Biochemist: A valine on one helix of our target, the DUF4286 domain-containing protein from Nocardiaceae, sits among aromatic side chains of a 68-residue minibinder.

The target is: MDGMSLYIVQTNAVEGRDDEFNEWYDSTHVPDVLSIDGFESAQRFKRSTALDQPDVPTPPYEYSVLYEVSGDPVAAIDRLRAAVVGGRIELTDAMVPGSGSLLLTSLGSKVLASNRGD

The starting binder is: NDEFEKRLKKLFKKFSPEDVEEILEAYADGNLEEFEELVKEGFDDPEEAKEFLKEFKEAADEFFDQYQ

Computed backbone of the complex, before any changes:
């Protein structure tokens, strides 16, 4: 309860518009989300194809952002919803409508590697 | 985005533009108590206000899920 939660959002760029989507996400969207009380950090990721298998359907989303959220995560996400819906968050038409999201609660502190022969 | 704006326009049809602006500003600022109070003031029948709030929430949740 006292640790941070992780809010994961997965999205796709409109085909051929990845540069525009990523520029908006990096330069506008992430800073806007981090301005909302409770959102403490963000890290963006692109899906790697390195582990794809021929007989396994690929996951549906190419981009993910991992937000660390302090305090009550439901309240923080409610504030984000209000900002998005209320027009305080600039949107892009370079994003395919639709997202996946997942809220994870902490089971403990972040554990760092400490035994790699250092 | 265009579909959400059309849905809101339909939902807020009875309200003056000044009232719409005030209501949506309260919501966007996260002042949910004021938001609900302003909506309720626009209806004589509390069940109508309740239905409005339900429809707004459904539209808001749907839009958020598409554009977060």
């Amino acid at each position: 309860m006292d640790g941070m939660s992780l809010y994961i959002v997965q999205t796709n760029a409109v085909e051929g518009r990845d540069d525009e989507f990523n520029e908006w996400y990096d330069s506008t969207h992430v800073p806007d989300v981090l301005s909302i009380d409770g959102f403490e950090s963000a890290q963006r990721f692109k899906r790697s194809t390195a582990l794809d298998q021929p007989d396994v359907p690929t996951p549906p989303y190419e981009y993910s952002v991992l937000y660390e959220v302090s305090g009550d995560p439901v309240a923080a996400i409610d504030r984000l919803r209000a900002a998005v819906v209320g027009g305080r968050i600039e949107l892009t038409d370079a994003m395919v409508p639709g997202s996946g999201s997942l809220l994870l609660t902490s089971l403990g502190s972040k554990v760092l590697a400490s035994n790699r022969g250092d | 985005n265009d579909e959400f704006e059309k849905r809101l326009k339909k939902l807020f049809k009875k309200f003056s533009p000044e009232d719409v602006e005030e209501i949506l500003e309260a919501y966007a600022d996260g002042n949910l108590e004021e938001f609900e109070e302003l909506v309720k003031e626009g209806f004589d029948d509390p069940e109508e206000a309740k239905e409005f709030l339900k429809e707004f929430k459904e539209a808001a949740d749907e839009f958020f899920d598409q554009y977060q």

Structural biologist: That is target V85. All structures and binding effects here are computed predictions, with nothing measured. Each variant is built on and compared with the best design so far, the reference.

Biochemist: What does Q to W at position 68, the binder's C terminus, do?

Structural biologist: Q68 hydrogen-bonds with target Y7, H29 and S99 and touches V9. The modelled interface deteriorates sharply. No reliable pose emerges, perhaps because the indole is too bulky here.

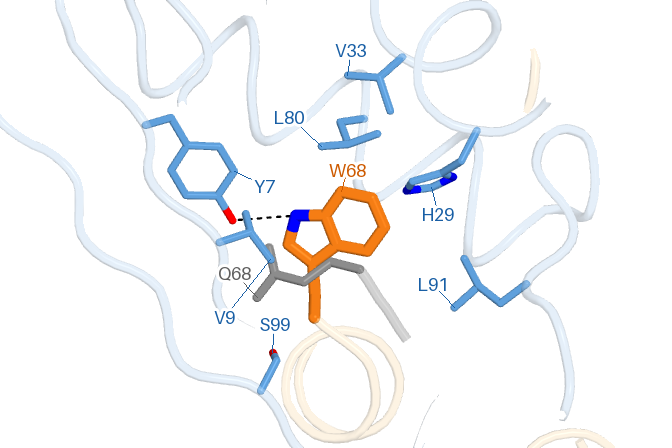
Q to W at position 68, old side chain gray and new orange, with target residues including Y7, V9 and H29 in blue. Dashes in these pictures mark polar contacts in a single prediction; only those that persist from model to model count as bonds in the text.

Biochemist: And A to V at position 60 with F to M at position 64?

Structural biologist: In binder helix 4, A60 touches target V85, and F64 covers I77, L80, R81 and V84. The modelled interface holds about level, so the reference stays. V60 only grazes the target, and M64 trades I77 and L80 for V85. A new salt bridge from binder K57 to target D78 may offset losses.

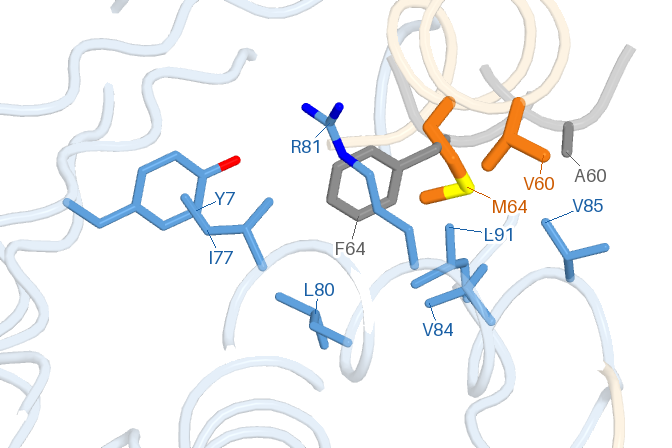
A to V at position 60 and F to M at position 64, with target I77, L80 and V85.

Biochemist: What about Y to W at position 27?

Structural biologist: Y27, in binder helix 2, rests on target A82 and V85. The modelled interface deteriorates. Placement becomes uncertain; the larger ring may fit poorly against the target helix.

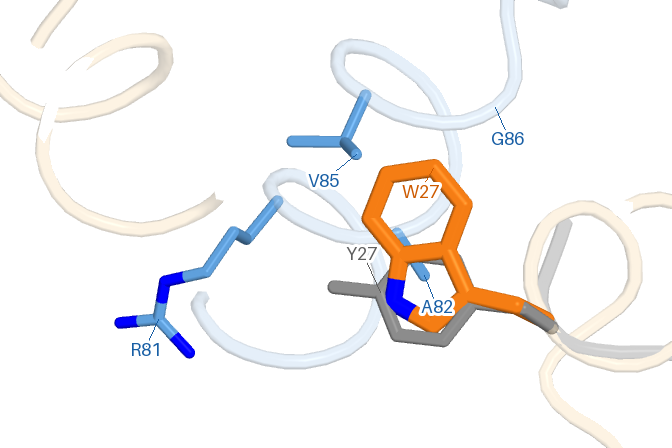
Y to W at position 27, overlaid on the earlier pose, with target A82 and V85.

Biochemist: F to M at position 56 with D to Y at position 65?

Structural biologist: F56 grazes target V85, and D65 makes backbone hydrogen bonds with target S99. Here the modelled interface deteriorates greatly, leaving no dependable pose and no way to separate the changes.

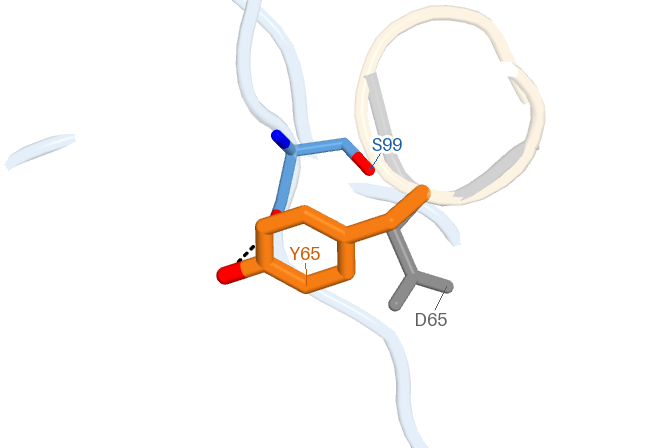
D to Y at position 65, with target S99.

Biochemist: How does Q to Y at position 68 fare?

Structural biologist: It replaces the glutamine beside target Y7, V9, H29 and S99. The modelled interface improves greatly, making this the reference. Y68 lies against target V9, L80 and V84 and hydrogen-bonds to H29, with backbone hydrogen bonds to Y7, S99 and S101. Tyrosine probably fills a hydrophobic recess while still offering a polar group. Binder F56 also settles onto target V85.

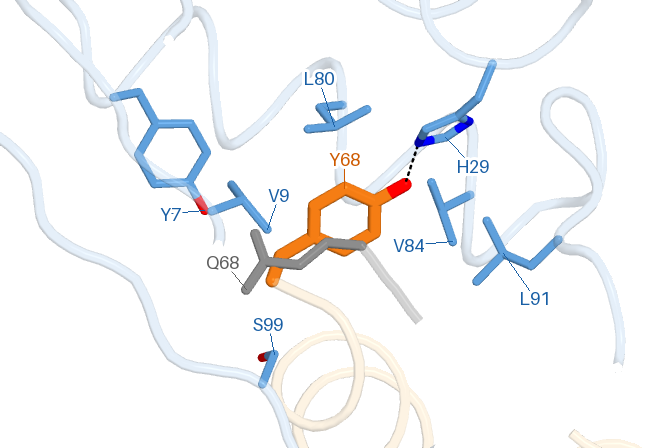
Q to Y at position 68, with target V9, H29, L80 and V84.

Biochemist: Y to F at position 27 with G to Y at position 30?

Structural biologist: Y27 touches target A82 and V85; G30, in a binder loop, has no steady partner. The modelled interface improves, and both changes join the reference. F27 keeps the same contacts, while Y30 reaches target D78, R79 and A82, plausibly burying more of that helix.

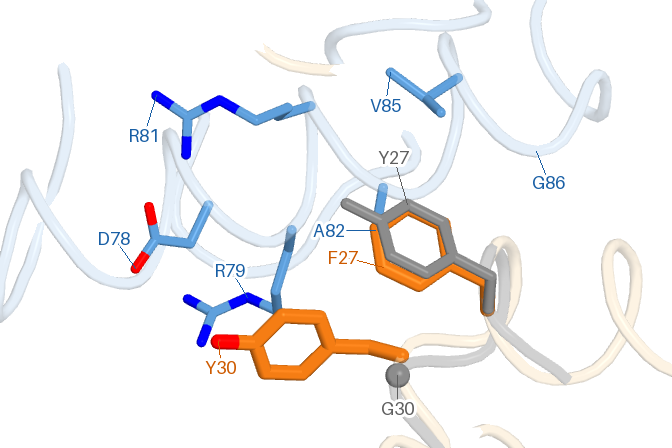
Y to F at position 27 and G to Y at position 30, with target D78, R79, A82 and V85.

Biochemist: What of F to Y at position 27 with D to N at position 61?

Structural biologist: F27 sits on target A82 and V85, and D61 forms a salt bridge with target R81. The modelled interface is essentially unchanged, and the reference stands. Y27 keeps the ring's contacts and N61 hydrogen-bonds to R81, suggesting a neutral partner suffices.

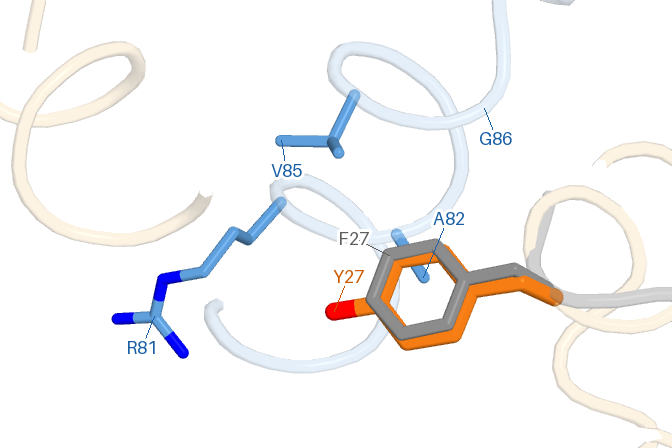
F to Y at position 27, with target R81, A82 and V85.

Biochemist: F to N at position 27 with D to W at position 29?

Structural biologist: These replace the ring on target A82 and V85 and the acid paired with target R88. The modelled interface deteriorates severely. No trustworthy pose remains, and either loss could matter.

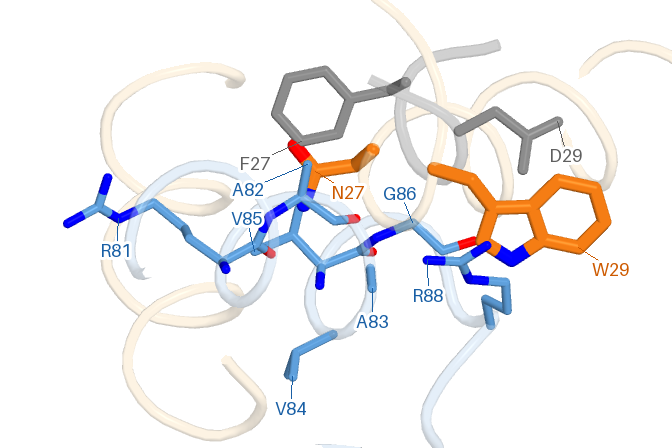
F to N at position 27 and D to W at position 29, overlaid on the earlier pose, with target A82, V85 and R88.

Biochemist: And F to Y at position 27 alone?

Structural biologist: F27 contacts target A82 and V85. The modelled interface stays about the same, so the reference keeps F27. Y27 touches the same residues, and its hydroxyl seems immaterial, which points to Y30 as the source of the earlier gain.

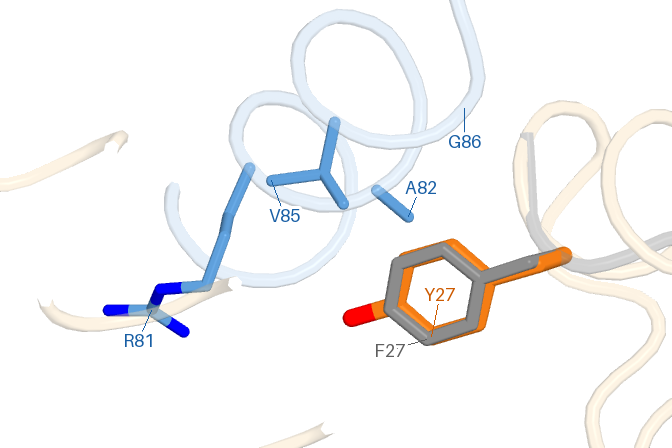
F to Y at position 27, with target A82 and V85.

Biochemist: What about F to I at position 56?

Structural biologist: In the reference, F56 leans on target V85. The modelled interface deteriorates sharply, with no reliable placement. The shorter, beta-branched isoleucine may miss V85 or disturb the binder's own packing.

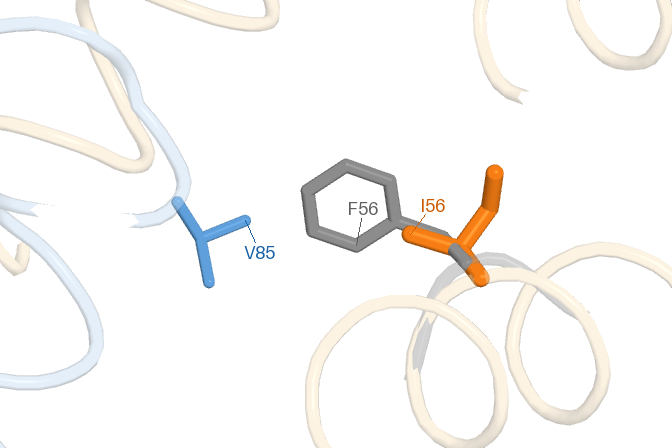
F to I at position 56, with target V85.

Biochemist: Y to E at position 30 with F to M at position 64?

Structural biologist: Y30 covers target D78, R79 and A82; F64 covers target I77, L80, R81 and V84. The modelled interface deteriorates greatly. E30 retains only R79, M64 leaves I77 and L80, and binder D61 loses its salt bridge. Since M64 is tolerated alongside V60, losing Y30 is the likelier cause, though it is not isolated.

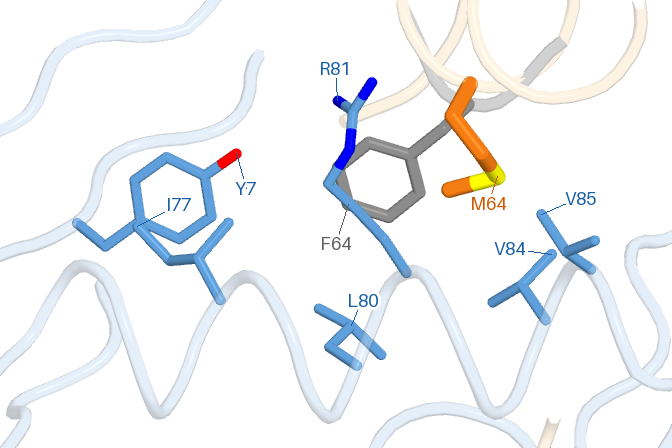
F to M at position 64, with target I77, L80, R81 and V84.

Biochemist: How about F to E at position 27?

Structural biologist: That removes the ring against target A82 and V85. The modelled interface deteriorates. E27 still touches both and adds target G86, so contacts alone don't explain it; a charge probably suits this nonpolar patch poorly.

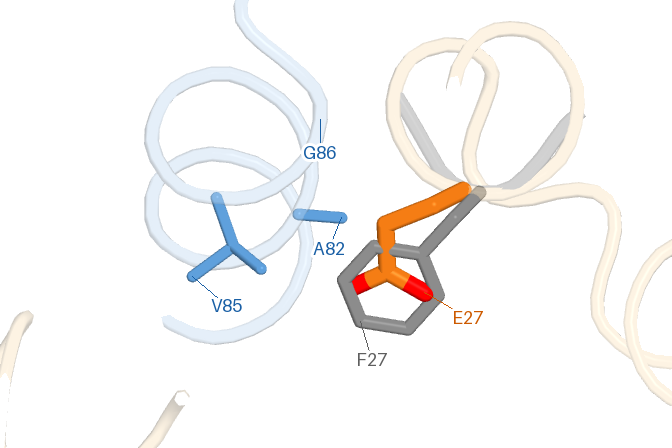
F to E at position 27, with target A82, V85 and G86.

Biochemist: D to N at position 29 with Y to M at position 68?

Structural biologist: D29 pairs with target R88, and Y68 nestles among target V9, H29, L80 and V84. The modelled interface deteriorates steeply. N29 hardly reaches R88, while M68 touches target L80 and L91 but loses V9, V84 and the H29 hydrogen bond. Both changes may contribute.

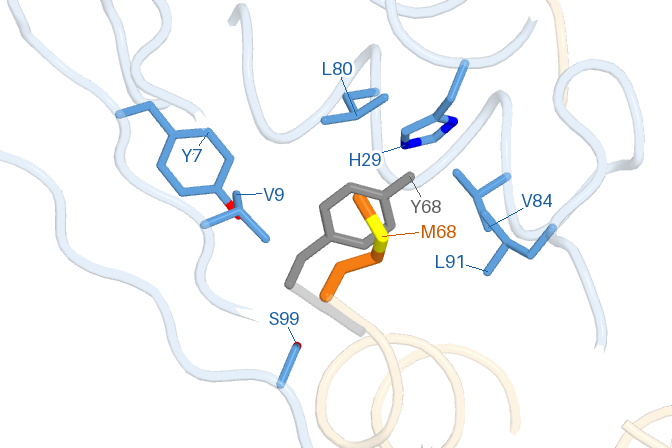
Y to M at position 68, with target V9, H29, L80 and L91.

Biochemist: Y to H at position 30 with Y to V at position 68?

Structural biologist: Y30 meets target D78, R79 and A82; Y68 meets target V9, H29, L80 and V84. With this pair, the modelled interface deteriorates greatly. H30 keeps its partners, whereas V68 has only L80 and a backbone hydrogen bond to target S99. Valine is probably too short for the recess.

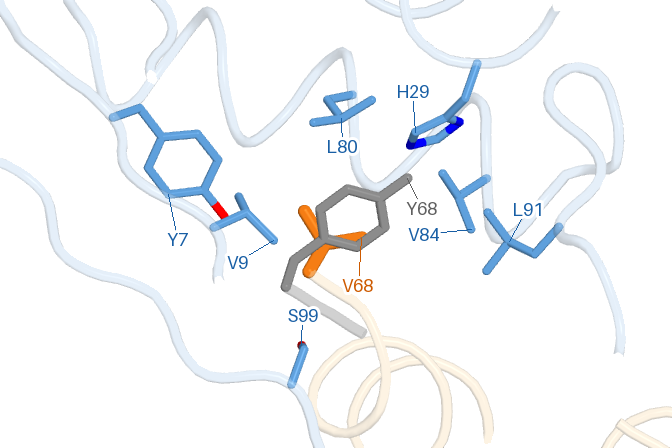
Y to V at position 68, with target V9, H29, L80 and S99.

Biochemist: A to W at position 60 with Y to M at position 68?

Structural biologist: A60 faces target V85, and Y68 occupies that recess. The modelled interface deteriorates severely, and the pose is unresolved. Crowding at position 60 could compound the loss of the tyrosine.

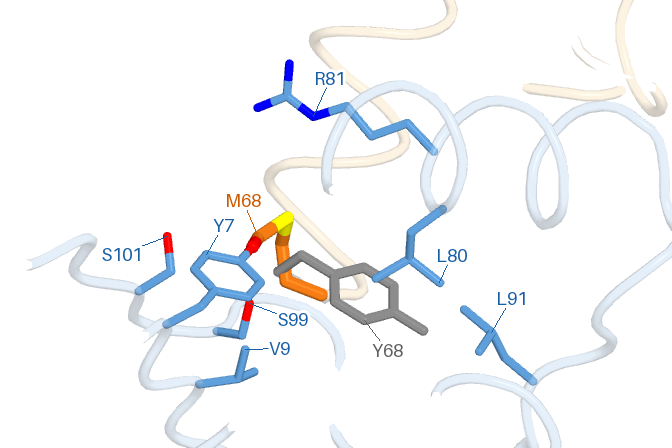
Y to M at position 68, with target Y7, V9 and L80.

Biochemist: D to W at position 65 with Q to Y at position 66?

Structural biologist: D65 now just brushes target S99; Q66 touches target P97 and pairs its backbone with G98 and S99. The modelled interface deteriorates sharply. No convincing pose forms; the bulky rings might disrupt that pairing.

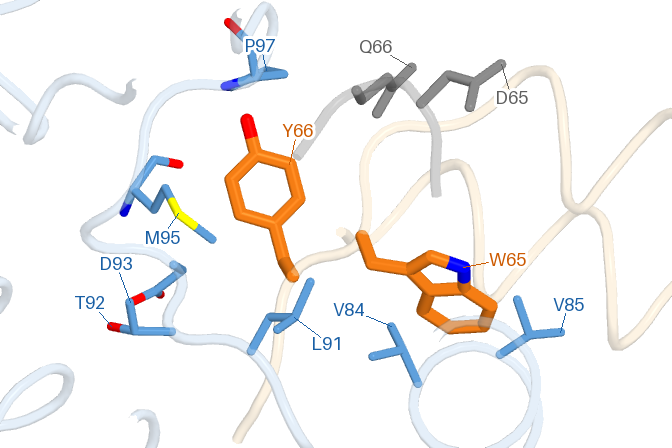
D to W at position 65 and Q to Y at position 66, overlaid on the earlier pose, with target L91, M95 and P97.

Biochemist: And A to V at position 60 with F to L at position 64?

Structural biologist: A60 touches target V85, while F64 spans target I77, L80, R81 and V84. The modelled interface deteriorates greatly. V60 keeps V85, but L64 reaches only R81 and V85, and binder D61 loses its salt bridge. Leucine may lack the ring's reach, though neither change is isolated.

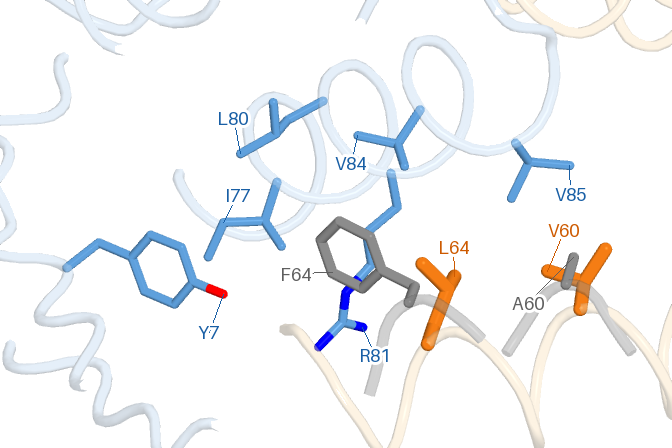
A to V at position 60 and F to L at position 64, with target I77, L80, R81 and V85.

Biochemist: Which design comes out best?

Structural biologist: The one carrying Q to Y at position 68, Y to F at position 27 and G to Y at position 30. Its modelled interface improves greatly over the start and is confidently predicted.

Its sequence is: NDEFEKRLKKLFKKFSPEDVEEILEAFADYNLEEFEELVKEGFDDPEEAKEFLKEFKEAADEFFDQYY

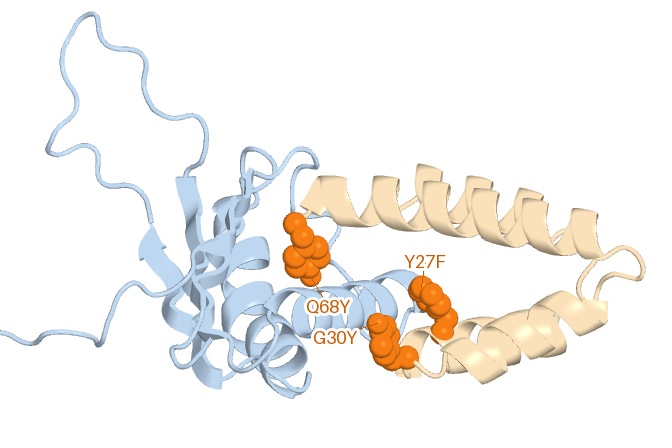
The final complex, target pale blue and binder pale orange, with side chains that differ from the start as orange spheres.

Biochemist: So what does this target want from a binder?

Structural biologist: The predictions favor aromatic rings along the target helix from I77 to G86: tyrosine at binder position 30, phenylalanine or tyrosine at 27, and phenylalanine at 56 and 64. The largest gain comes from tyrosine at 68, reaching target V9 and H29.

Around these, binder F63 touches target V84, binder Y67 covers target L91, M95 and P97, and binder Q66 pairs with the target loop's backbone. Binder D29 and D61 meet target R88 and R81, though asparagine also serves at 61.

The predictions disfavor tryptophan at 27 or 68, glutamate at 27 and isoleucine at 56. Paired changes also caution, less directly, against smaller side chains at 68, leucine at 64, losing the acid at 29, and large rings at 60, 65 or 66.